# Minibinder substitutions against a Mesorhizobium helix-turn-helix transcriptional regulator

Target sequence: MHETAIGEIQANRALRRRPAKRVCCGKRLEAAARLLTVLGNGRRLLTVMHLMEGERTVTGLRSRVGVSRSSVSQHLAILVEHGIVESRTKGARRYYSCRSEDAKALIAVLDVLARDDALPALSGVSAAPPAAN

Starting binder sequence: GDDDDDDDKNLTKREKKILAVLNSGEFFPAAIRMISPAFPPDAKKKIRRVIDDNGNIYIIIDIEDSDGEEVEIILWFDKDGNLQIKIYN

The structures and outcomes described here are model predictions, and none has been tested experimentally.

## F27→Y and V50→E

Predicted binding after F27→Y and V50→E is worse than that of the starting design. F27, in the binder's second helix, rests against target L36, L106 and L110. Tyrosine hydrogen-bonds to the L36 backbone and meets G40 and L110, but loses L106. A hydroxyl may suit this leucine-rich patch poorly. Binder position 50 only grazes the target either way. The starting sequence remains the working design.

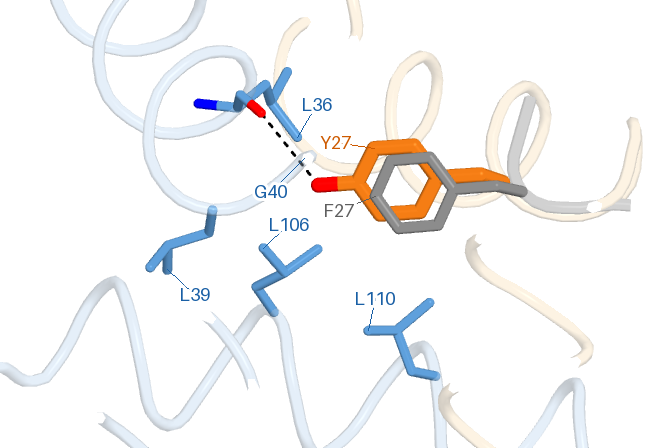
F27→Y with target L36, L106 and L110, showing the old side chain in gray, the new in orange and target residues in blue. In every panel, a dashed line is a polar contact in that particular model; only those that persist from model to model count as bonds in the text.

## A38→V and E69→N

A38→V with E69→N is predicted to strengthen the interaction with the target. In the binder's second helix, valine keeps alanine's contacts with target R28 and L29, and its backbone gains a hydrogen bond to R28. On the third strand, N69 lies against target K21 and V23, where glutamate made only glancing contact. A closer fit at either site could explain the gain. Both substitutions enter the working design.

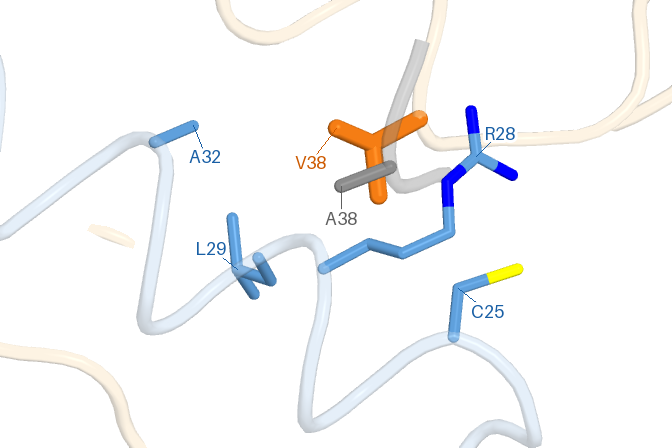
A38→V with target C25, R28, L29 and A32.

## R14→W and N89→F

R14→W and N89→F make the binder a weaker predicted partner than the working design. R14, in the binder's first helix, forms a salt bridge with target D111. Tryptophan hydrogen-bonds to D111 and reaches target M49 and I107, but has no charge. At the binder's C-terminus, F89 adds contact with target V23 and G26. The added surface may not repay the lost charge pair, and neither substitution is kept.

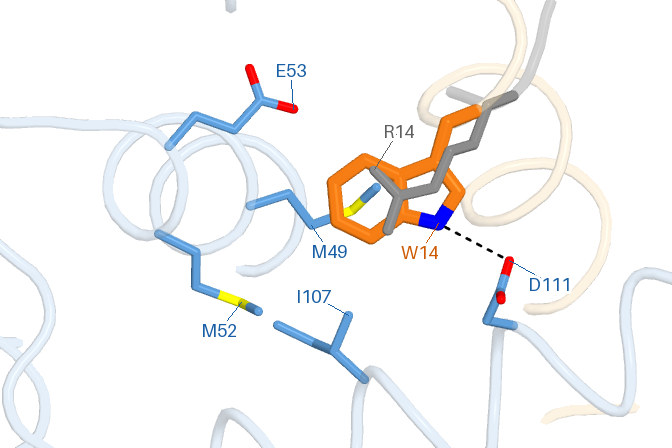
R14→W with target M49, I107 and D111.

## R14→G and F77→I

R14→G with F77→I is predicted to be unfavorable for binding. Glycine gives up all steady contact, including the bridge to target D111, and generally makes a helix less stable. Binder position 77, on the third strand, is marginal with either residue. The loss at position 14 is the likelier cause, though it is not isolated. The working design keeps R14 and F77.

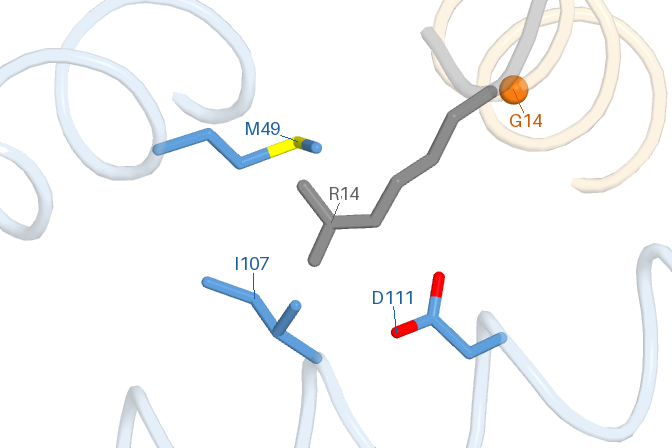
R14→G with target M49, I107 and D111.

## I60→Y and I85→F

Computed affinity after I60→Y and I85→F stands below that of the working design. On the binder's second strand, I60 touches target I9, and tyrosine loses that contact. On the fourth strand, F85 keeps target A33 and L36 but trades T37 for L29. The binder also shifts on the target, suggesting that at least one ring fits poorly in an isoleucine's place. Both are dropped.

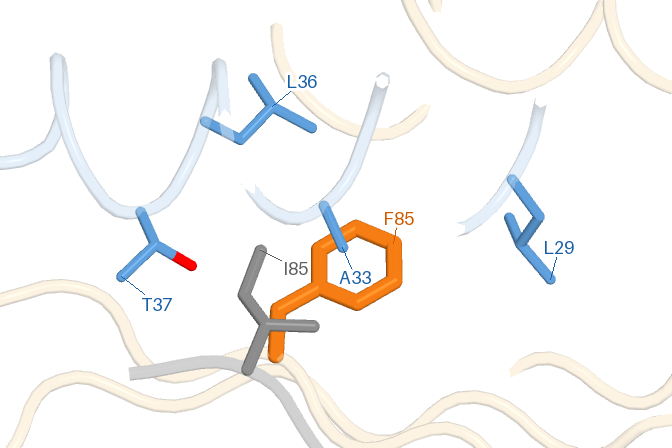
I85→F with target L29, A33, L36 and T37.

## R14→Q, A31→M and R49→H

With R14→Q, A31→M and R49→H, binding is expected to decrease sharply relative to the working design. The binder can no longer be placed reliably, so its new contacts are unknown. Glutamine cannot form the salt bridge to target D111, and methionine may crowd the spot where binder A31 meets target L36. Binder R49 only skimmed the target's tail. None is retained.

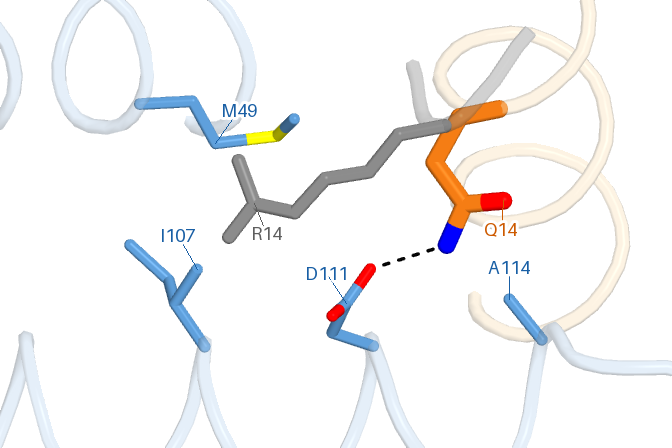
R14→Q with target M49, I107, D111 and A114.

## D8→N and A30→L

Modelled binding after D8→N and A30→L is far worse than that of the working design. Binder loop position 8 has no lasting contact in either form. In the second helix, A30 touches only target L110, whereas leucine also reaches L106, V109 and L113. However, binder L22, R33 and M34 lose target G42, V109 and A105, respectively. The larger side chain may wedge its neighbors away. The pair is discarded.

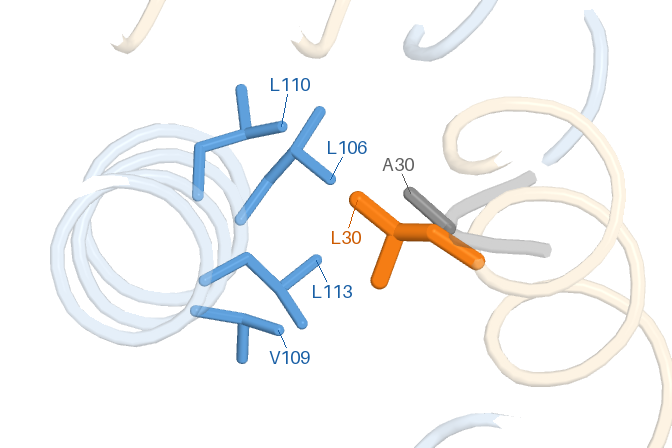
A30→L with target L106, V109, L110 and L113.

## E15→D and E26→K

E15→D with E26→K is predicted to strengthen the interaction. In the binder's first helix, E15 touches target L46 and M49 and pairs with R64, but sits near the like charge of target E53. The shorter aspartate keeps L46 and hydrogen-bonds to target H50, giving up M49 and the R64 bridge while escaping that repulsion. In the second helix, K26 brings a positive charge loosely alongside target D116. Better charge matching is a plausible explanation, and both join the working design.

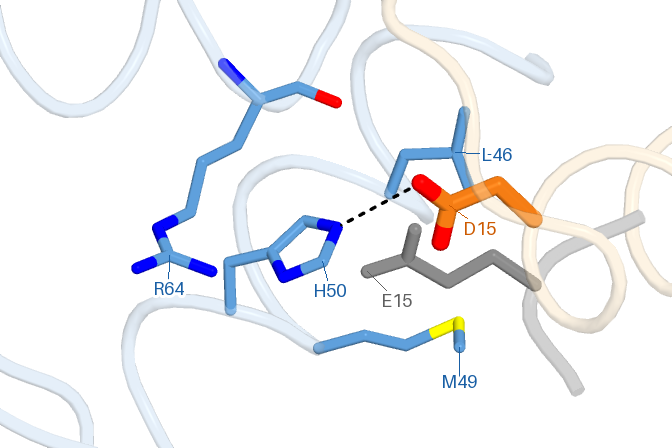
E15→D with target L46, M49, H50 and R64.

## F27→H, I87→L and Y88→F

F27→H, I87→L and Y88→F make the binder a far weaker predicted partner, and its position on the target changes. The more polar histidine holds none of F27's contacts with target L36, G40, L106 and L110. On the binder's fourth strand, L87 moves from target L29 to A33 and R34, while F88 keeps Q10 and adds I6. Losing the hydrophobic anchor at binder position 27 may matter most. The working design is unchanged.

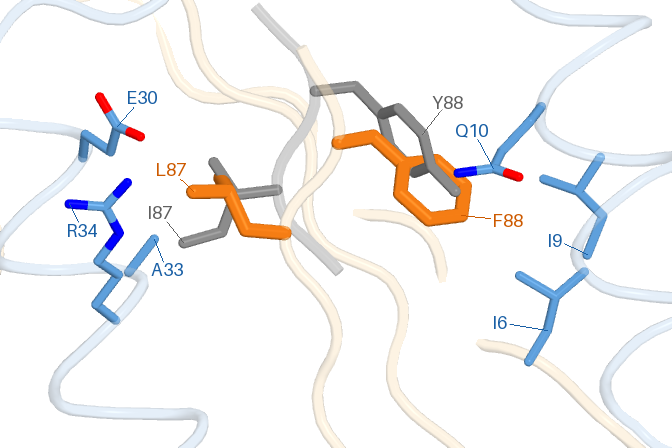
Y88→F and I87→L with target I6, Q10, A33 and R34, with the old binder laid onto the new pose.

## Y58→Q and I60→R

Y58→Q with I60→R is predicted to be roughly neutral for binding. On the binder's second strand, Y58 hydrogen-bonds to target H2 and covers A5, I6 and I9, while I60 also meets I9. Neither polar replacement keeps a steady contact, and the binder shifts. The contacts do not explain why this costs so little, though this edge may simply contribute little. Neither is adopted.

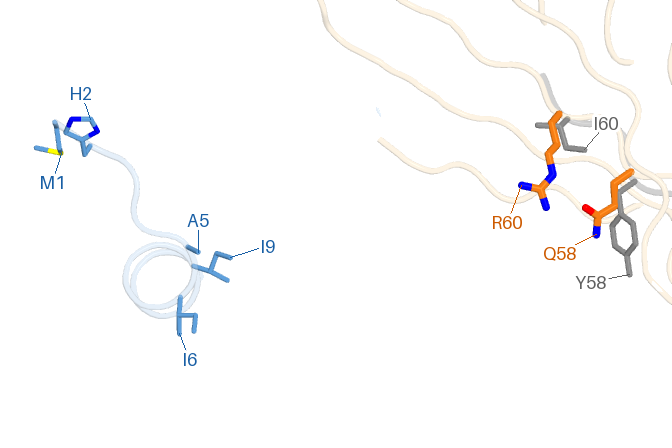
Y58→Q and I60→R with target H2, A5, I6 and I9.

## L11→K, E72→S and L83→E

Computed affinity after L11→K, E72→S and L83→E stands far below that of the working design, and no dependable binding arrangement emerges. Binder L11 had touched target V65, and E72 had formed a salt bridge with target R13. L83, on the binder's fourth strand, had rested on target L36 and made a backbone hydrogen bond with G40. Charging two hydrophobic contacts or removing the bridge could each contribute. All three are left behind.

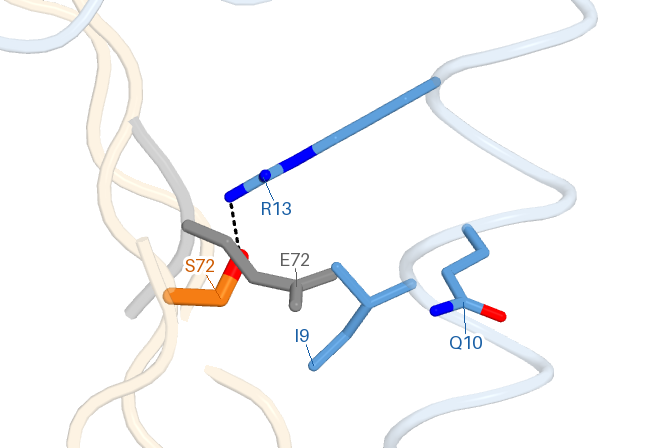
E72→S with target I9, Q10 and R13.

## P37→R and W76→Q

With P37→R and W76→Q, binding is expected to decrease relative to the working design. The backbone of binder P37, in the second helix, hydrogen-bonds to target R28. Arginine only brushes that residue and brings a like charge. On the third strand, glutamine loses W76's hold on target H2 and I6, and binder N56 and Y58 also let go of H2. Either site could account for the drop, and the pair is not kept.

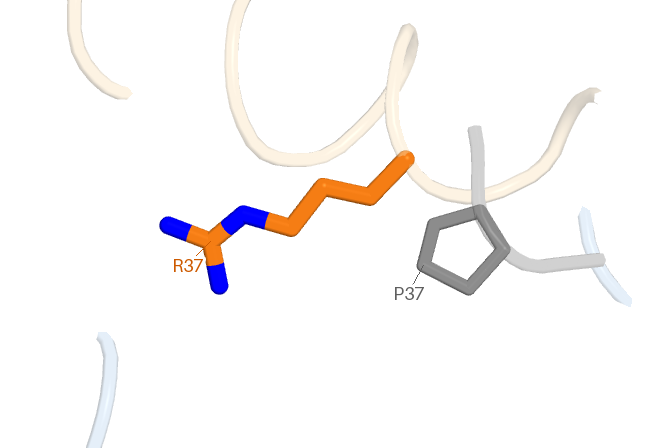
P37→R, with no target residue close enough to be drawn.

## I18→M, P29→V and V50→E

Predicted binding after I18→M, P29→V and V50→E is better than that of the working design. In the binder's first helix, flexible methionine keeps isoleucine's contacts with target L45, L46, M49 and L110 and extends to D111. In the second helix, V29 meets target L113, P120 and L122, where proline had no steady partner. Nearby, binder K26 gains a hydrogen bond to the L113 backbone. E50 only grazes target I9, so the helix substitutions are the likelier contributors. All three are carried forward.

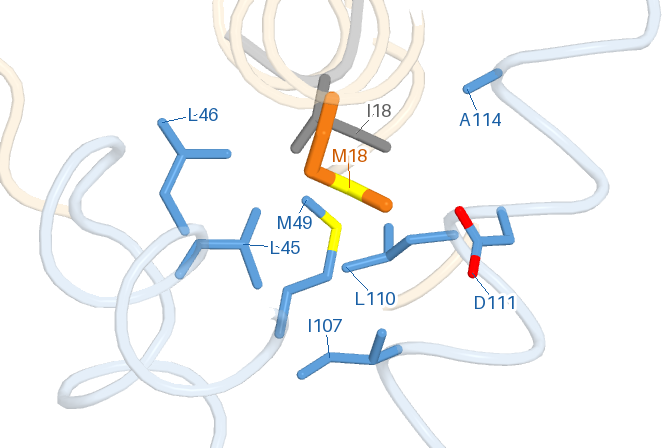
I18→M with target L45, L46, M49, L110 and D111.

## F27→V and G81→L

F27→V with G81→L is predicted to weaken the interaction greatly. Valine keeps none of the ring's contacts with target L36, L39, G40 and L110, so hydrophobicity without reach seems insufficient. On the binder's fourth strand, G81 skimmed target G40 and N41, whereas leucine meets A132 in a shifted complex. Either lost bulk at 27 or added bulk at 81 could displace the binder. Both are set aside.

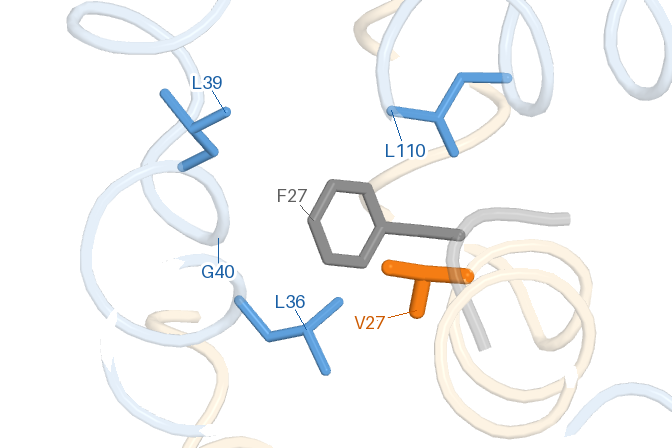
F27→V with target L36, L39, G40 and L110.

## V21→M, I35→Y and E72→Y

V21→M, I35→Y and E72→Y make the binder a far weaker predicted partner than the working design. In its first helix, M21 extends valine's contact with target A114 to L110 and L113. In the second, Y35 meets target A32 but gives up L29 and L36. On the third strand, Y72 touches target I9 and R13 but loses glutamate's salt bridge, now with R16. These losses may outweigh the new contacts, and none of the substitutions is kept.

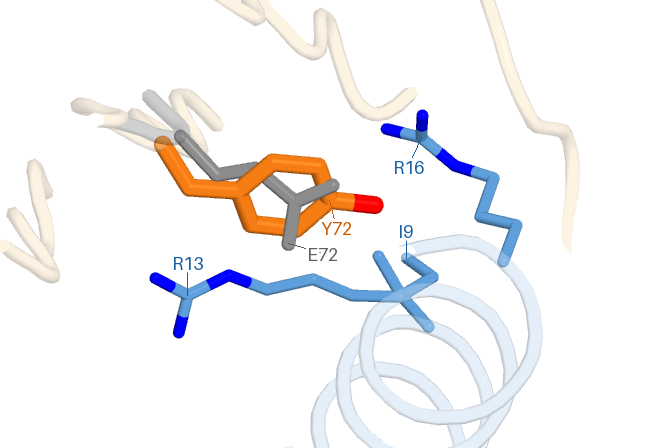
E72→Y with target I9, R13 and R16.

## N23→R and I51→T

N23→R with I51→T is predicted to be about neutral for binding. Neither binder position, in the first helix and first strand respectively, steadily touches the target before or after, which fits the outcome. The working design stays as it is.

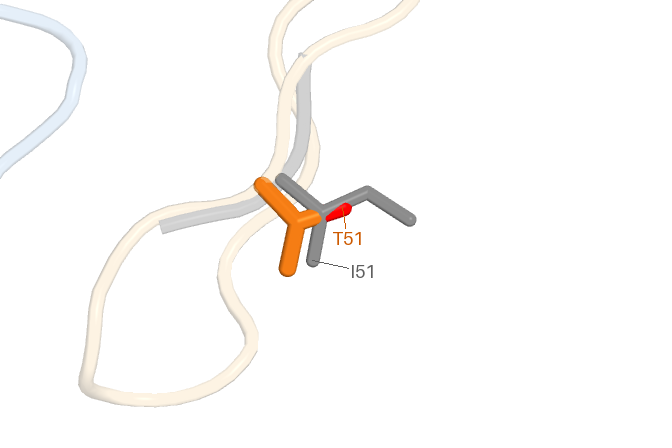
I51→T, with the old binder laid onto the new pose and no target residue close enough to be drawn.

## The resulting design

The best design overall carries E15→D, I18→M, E26→K, P29→V, A38→V, V50→E and E69→N. It is predicted to bind far better than the starting design, with a confidently modelled interface.

Final binder sequence: GDDDDDDDKNLTKRDKKMLAVLNSGKFFVAAIRMISPVFPPDAKKKIRREIDDNGNIYIIIDIEDSDGNEVEIILWFDKDGNLQIKIYN

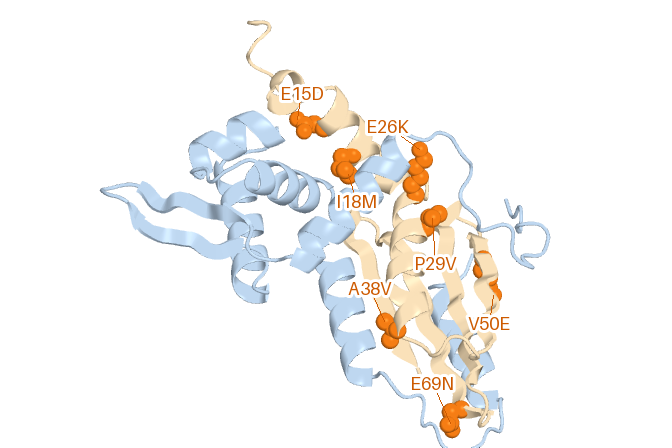
The whole final complex, with the target pale blue, the binder pale orange and side chains that differ from the start as orange spheres.

## What this target wants from a binder

The predictions favor a closely fitted hydrophobic center, although every substitution was made alongside others and individual roles are inferred. Binder F27, I35, L83 and I85 surround target L36, with small alanines at 30 and 31. Binder M18 covers target L45, L46, M49 and L110, while V29 reaches L113 and L122, and V38 meets R28 and L29.

Around that center, the predictions favor complementary polar groups: binder R14 for target D111 and E53, the short acid D15 for H50, K26 near the L113 and D116 backbone, and E72 for R13 and R16. Binder positions 23 and 51, and perhaps 58 and 60, appear more tolerant.

The predictions argue against replacing binder F27 with tyrosine, histidine or valine, removing the charge at 14 or 72, enlarging 30, 31, 35 or 85, and putting a charge at 83. Extra contacts at one position appear to be a poor trade when they cost a salt bridge or disturb neighboring contacts.